Mutating a minibinder against a CoA-binding domain-containing protein

The target is a CoA-binding domain-containing protein: MPSNNPEQIRNLLTTINTIALVGASDKPSRPSHEVMAFLQGHGYRVIPVNPRLAGQLLLGETVYPDLASVPVSIDMVDLFLAPQLTDPVIDDAIRLGIGAVWLQIGVINEAGAARAEAHGTTVVMDRCPKQEIPRLGIPPRPGASTSNDKTAEEIR

The starting binder, our first working design, is: DFFEKELEKYYKYLLKEVKKGDLEKVEKELEEFYKEVEKSGKYSKKDLELLENYFYMILYMAAK

Nothing here has been measured; every structure and every effect on binding is a model's prediction.

Can N53M/Y54F/M57N/Y60H be regarded as beneficial for engaging the target?

Result: No, it is predicted to be highly detrimental. Binder N53, Y54 and Y60 originally hydrogen-bond to the target's A82 backbone, Q84 and D92, respectively, while binder M57 lies against target L81, L85, P88 and V89. The mutant cannot be placed reliably, perhaps because it disturbs those bonds and offers a polar asparagine to a hydrophobic patch.

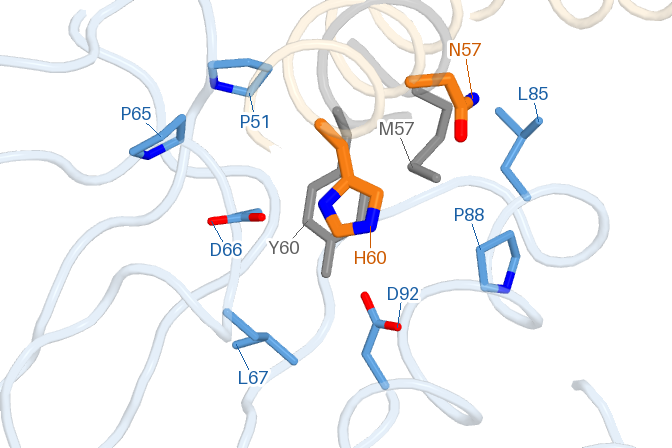
Y60H and M57N overlaid on the earlier pose near target D66, L85, P88 and D92, with old side chains gray, new ones orange and target residues blue. Only one of the repeated predictions is pictured each time, with dashes for its possible hydrogen bonds; the discussion ignores those that don't recur across predictions.

Is E49K/Y54E expected to increase affinity?

Result: No; a large decrease is expected. Binder E49 grazes target R30, and binder Y54 rests on target L85. No dependable pose emerges, but lysine could repel the arginine, and glutamate is a poor partner for leucine.

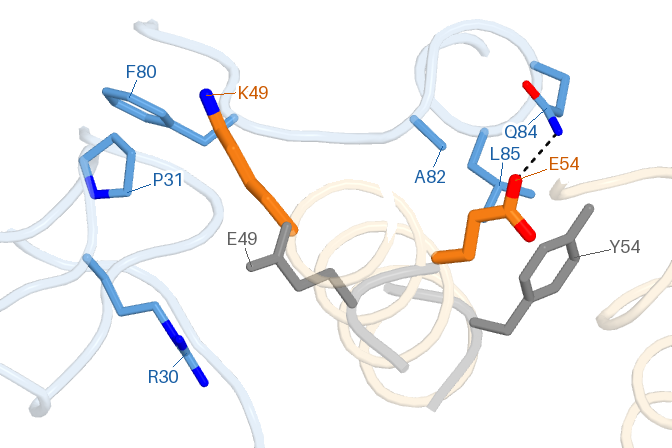
Y54E and E49K near target R30, Q84 and L85.

Does E4R/E52L/Y54W/M57F lose or gain affinity relative to the working design?

Result: It loses much of its predicted affinity. Leucine cannot keep binder E52's salt bridges to target K27 and R30, and binder E4 and Y54, both bonded to target Q84, are replaced too. With the mutant's placement uncertain, these are only possible causes.

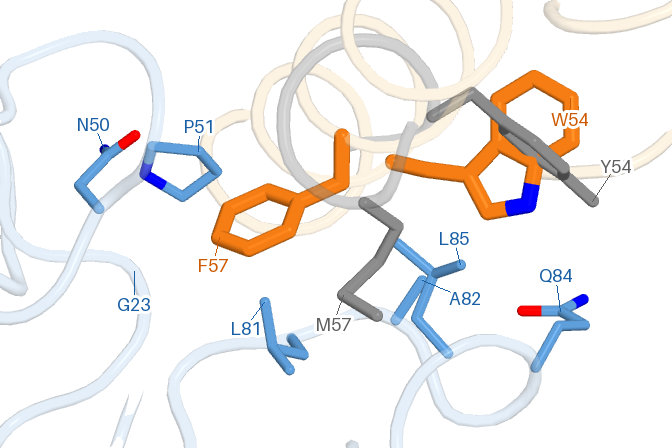
M57F and Y54W near target L81, Q84 and L85.

A quick check on E4P/E49K/L50F/E52R: gain, loss, or wash?

Result: A large predicted loss, with no trustworthy pose. The binder's glutamates at 49 and 52 turn positive beside target K27 and R30, plausibly exchanging attraction for repulsion. Proline may also unsettle the binder's first helix.

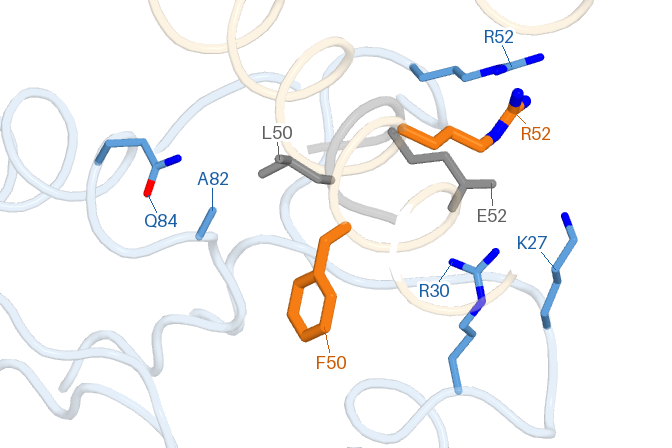
L50F and E52R near target K27, R30, A82 and Q84.

Is the binder worse after E49Y/Y60V?

Result: Yes, it is predicted to bind far worse. Binder Y60 lies against target V49, D66 and V89 and hydrogen-bonds to D92. The new contacts are unresolved, but valine lacks both the reach and the hydroxyl, while E49Y removes a negative charge near target R30.

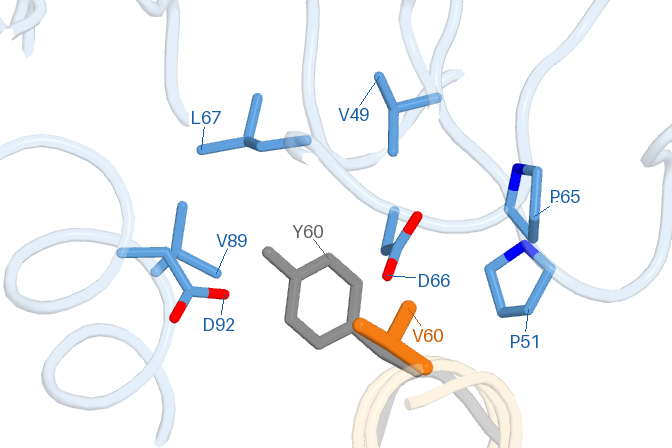
Y60V overlaid on the earlier pose near target V49, D66, V89 and D92.

Can L50F/E52R/Y54H/L59I be considered beneficial?

Result: No, it is strongly detrimental in the model, which finds no convincing pose. Binder 52 again reverses charge beside target K27 and R30. Binder Y54's contact with target L85 and binder L59's with target P51 may suffer as well.

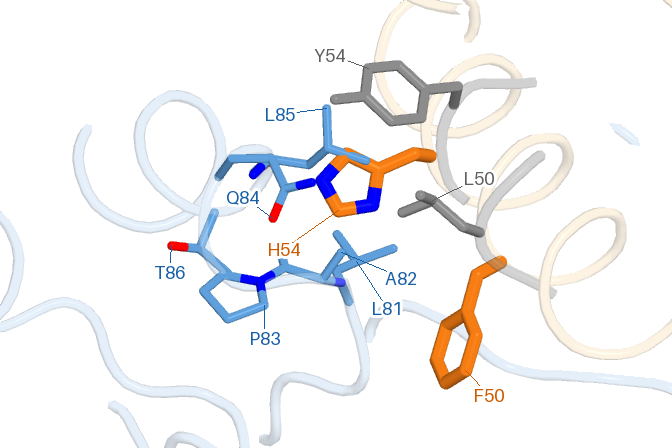
Y54H and L50F overlaid on the earlier pose near target A82, Q84 and L85.

Should we expect Y11Q/E52I/Y54H/Y56W to raise affinity?

Result: No; a steep drop is expected. Binder Y56 nestles among target V22, G23, V49, N50, P51 and L81, where tryptophan may be too bulky. Binder E52's charge also goes, and without a reliable pose the cause stays open.

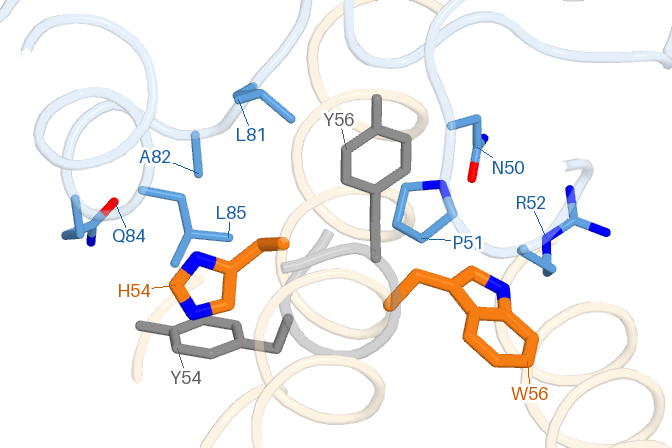
Y56W and Y54H near target N50, P51, L81 and Q84.

Could you tell whether K45D/L48I/Y56F/A63R loses or gains affinity?

Result: It gains predicted affinity and becomes the working design. Binder K45 had no lasting contact, whereas D45 forms a salt bridge with target R30. Binder R63 keeps alanine's contact with target P65 and pairs with D66, and binder I48 only brushes target K27 and R30. Binder F56 stays in the tyrosine's pocket but, lacking a hydroxyl, gives up hydrogen bonds to the target's G23 and V49 backbone.

Elsewhere, binder Y34 and E38 now engage target K27, while binder M57 leaves target L81 and V89. Better charge matching is a reasonable explanation, though no single mutation can take the credit.

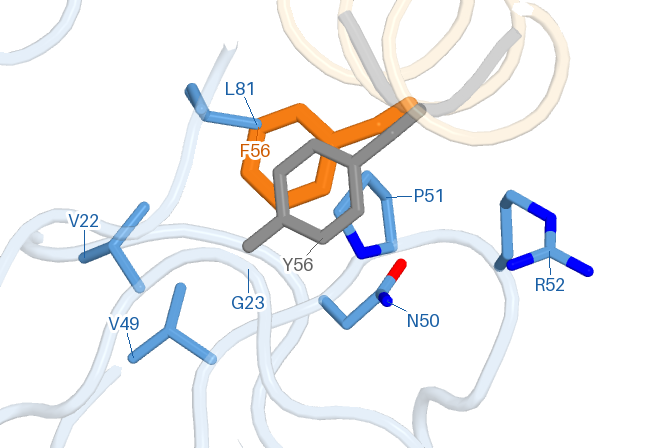
Y56F among target V22, G23, V49, P51 and L81.

Y11M/F55R: gain, loss, or wash?

Result: A predicted gain, and both mutations are carried forward. Binder Y11 had ceased to touch the target steadily, and the flexible, hydrophobic M11 reaches target L85. Binder R55 lies against target R52, as phenylalanine did, but brings like charges together, and binder R63 loses its bridge to target D66. The methionine contact may help; the other changes do not explain the gain.

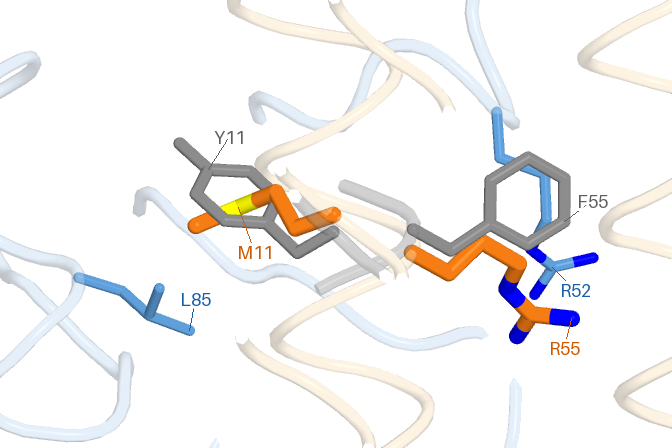
F55R and Y11M with target R52 and L85.

Does Y34K/E49Q/N53D/R55M make a worse binder than this new working design?

Result: Yes, modelled binding is worse. Binder Y34's hydrogen bond to target K27 gives way to a lysine near the positive target K27 and R52, a likely source of repulsion. Binder Q49, D53 and M55 keep their predecessors' packing, but M11 slips off target L85.

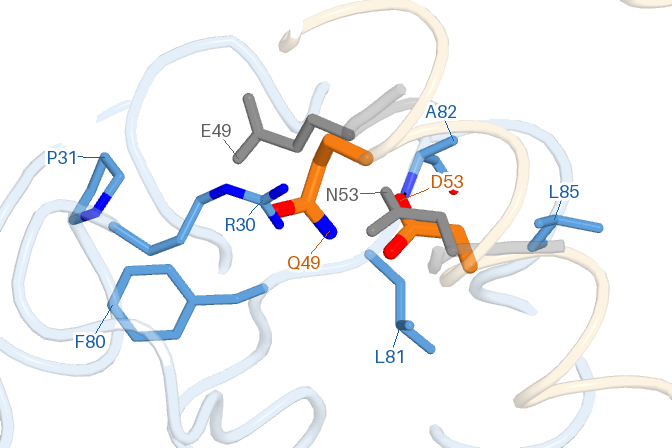
N53D and E49Q near target R30, L81 and A82.

Can D45N/R55F/M61K/R63S be regarded as helpful?

Result: No, it is predicted to be very harmful. Neutral N45 loses the binder's salt bridge to target R30. Binder K61 scarcely reaches target P88, where methionine packed, and binder S63 leaves target P65. Both charge pairing and nonpolar contact seem to suffer.

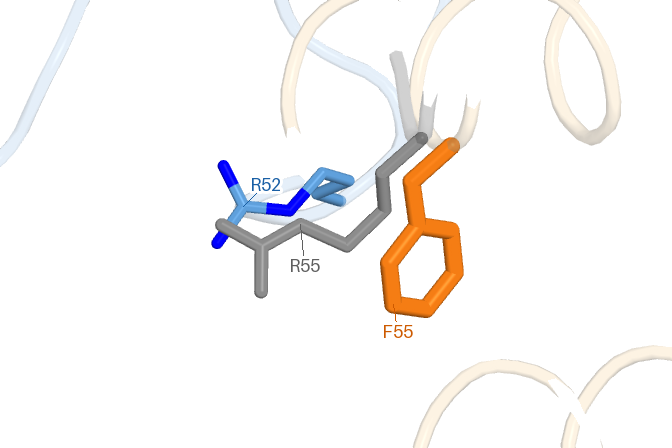
R55F beside target R52.

Is R63Q/K64Q expected to increase affinity?

Result: No; essentially no change is expected, so the working design stays. Binder K64's salt bridge to target D92 disappears, but so does its like-charge encounter with target R95, and these may cancel. Binder Q63 only skims target P65, where arginine packed, suggesting a tolerant chain end.

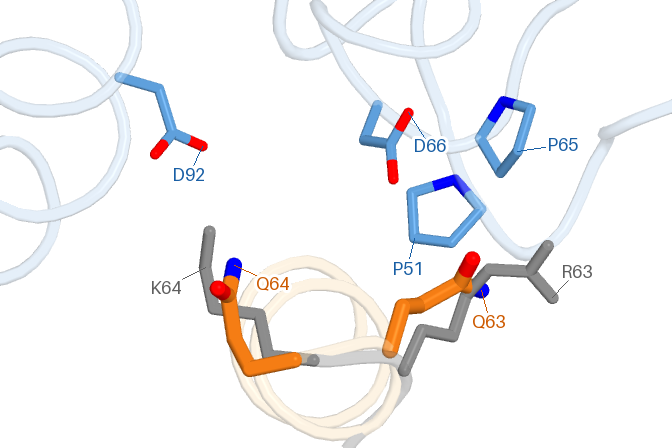
R63Q and K64Q near target P65, D66 and D92.

Would you say N53F/F56Q loses or gains affinity?

Result: It loses heavily in the prediction. Glutamine at binder 56 no longer touches target V22 and G23, and probably suits that largely nonpolar pocket poorly. Binder F53 spreads over target F80, L81 and A82 but cannot make asparagine's hydrogen bond to the A82 backbone. Added packing does not rescue this pair.

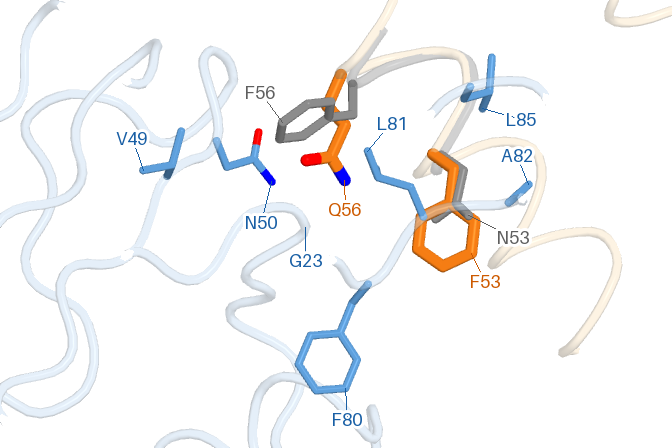
F56Q and N53F near target G23, F80, L81 and A82.

A quick check on R55L/I58V: gain, loss, or wash?

Result: A predicted loss. Binder L55 still lies against target R52, now without the like charge, and binder 58 has no lasting target contact before or after. Binder R63 even regains its bridge to target D66. The contacts do not account for this outcome.

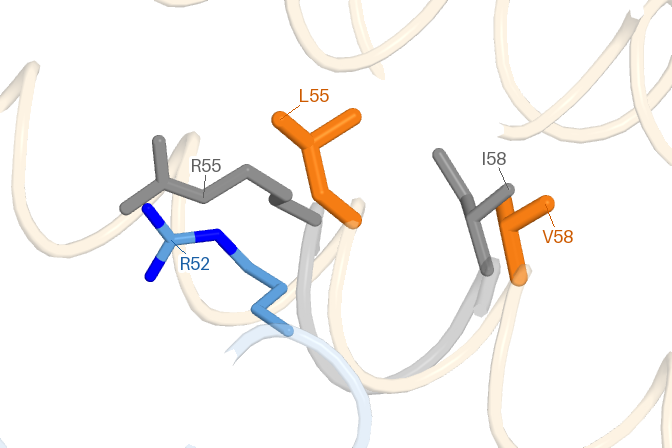
R55L and I58V with target R52.

Is the binder worse after M11Y/D45N/R55F/F56Y?

Result: Yes, computed binding is far worse. Binder Y56 recovers its hydrogen bonds to the target's G23 and V49 backbone, and binder Y11 and F55 still touch target L85 and R52. However, D45N again breaks the bridge to target R30. That is a plausible cause, although R55F accompanies it both times.

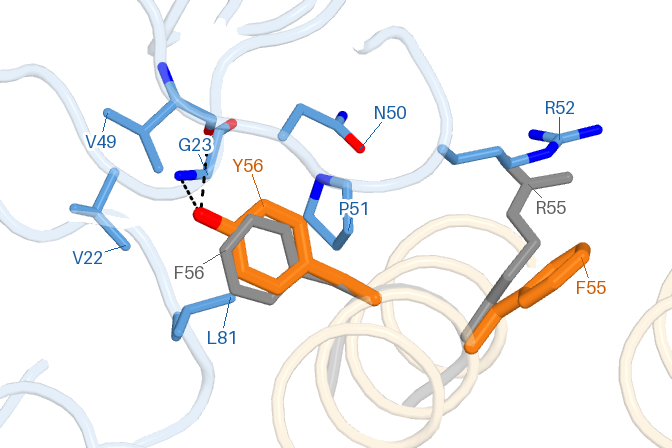
F56Y and R55F near target G23, V49, P51 and R52.

Can L50R/Y54F/R55K/F56I be counted as beneficial?

Result: No, it is predicted to be severely detrimental. Binder F54 still covers target L85 but has no hydroxyl for Q84, and the smaller binder I56 misses target V22. Binder R50 finds no steady partner, while K55 stays beside target R52. Binder E4 and N53 also lose their hydrogen bonds, suggesting a loosened hold around target A82 and Q84.

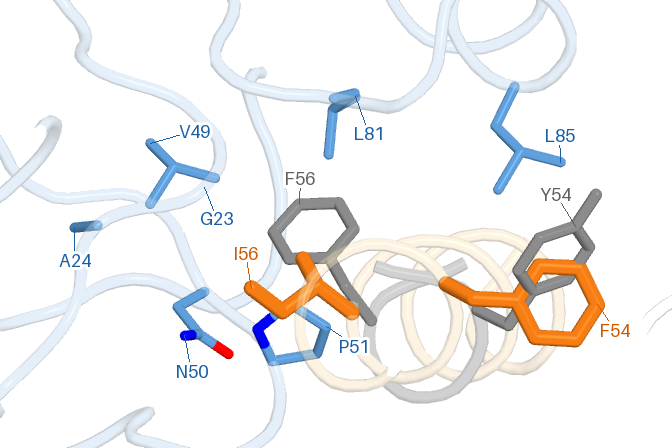
F56I and Y54F near target G23, P51, L81 and L85.

Is E49Y/Y54H/F56Y/K64E expected to raise affinity?

Result: No; a large decrease is expected, and the pose becomes uncertain. Binder K64 paired with target D92, which glutamate could repel, and histidine may not reproduce binder Y54's contacts with target Q84 and L85.

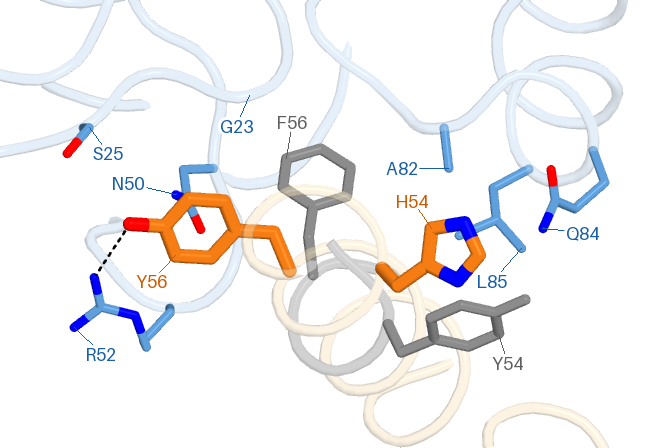
F56Y and Y54H near target G23, N50, Q84 and L85.

The best design overall carries Y11M/K45D/L48I/F55R/Y56F/A63R. It has a confidently modelled interface and is predicted to bind far better than the start.

Its sequence is: DFFEKELEKYMKYLLKEVKKGDLEKVEKELEEFYKEVEKSGKYSDKDIELLENYRFMILYMARK

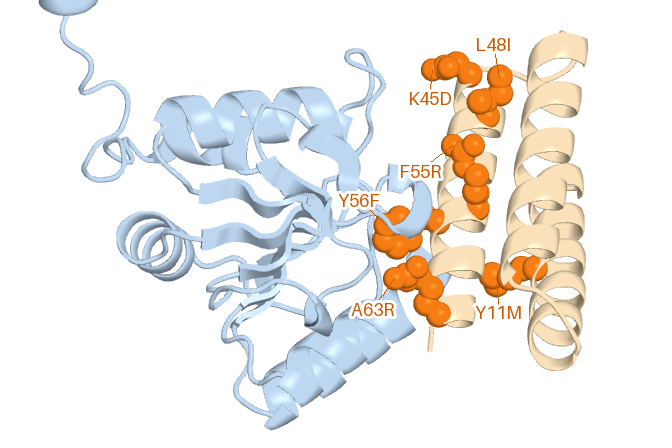
The final complex, with the target pale blue, the binder pale orange and side chains that differ from the start as orange spheres.

The predictions favor a binder whose third helix combines a hydrophobic face with an acidic end. Binder F56 occupies the pocket formed by target V22, G23, N50, P51 and L81, while methionines at binder 11, 57 and 61 cover target L85 and P88. Around them, binder N53, Y54 and Y60 both pack and hydrogen-bond, reaching the target's A82 backbone, Q84 and D92. Acidic side chains at binder 38, 45 and 52 meet target K27 and R30. Arginine at binder 55 appears favored for reasons the contacts leave unclear, whereas 63 and 64 tolerate glutamine.

The predictions argue against removing or reversing the negative charges facing target K27 and R30, replacing binder Y54 or Y60, or putting a nonaromatic or oversized residue at binder 56. Because every mutant combines mutations, each of these single-position preferences remains an inference.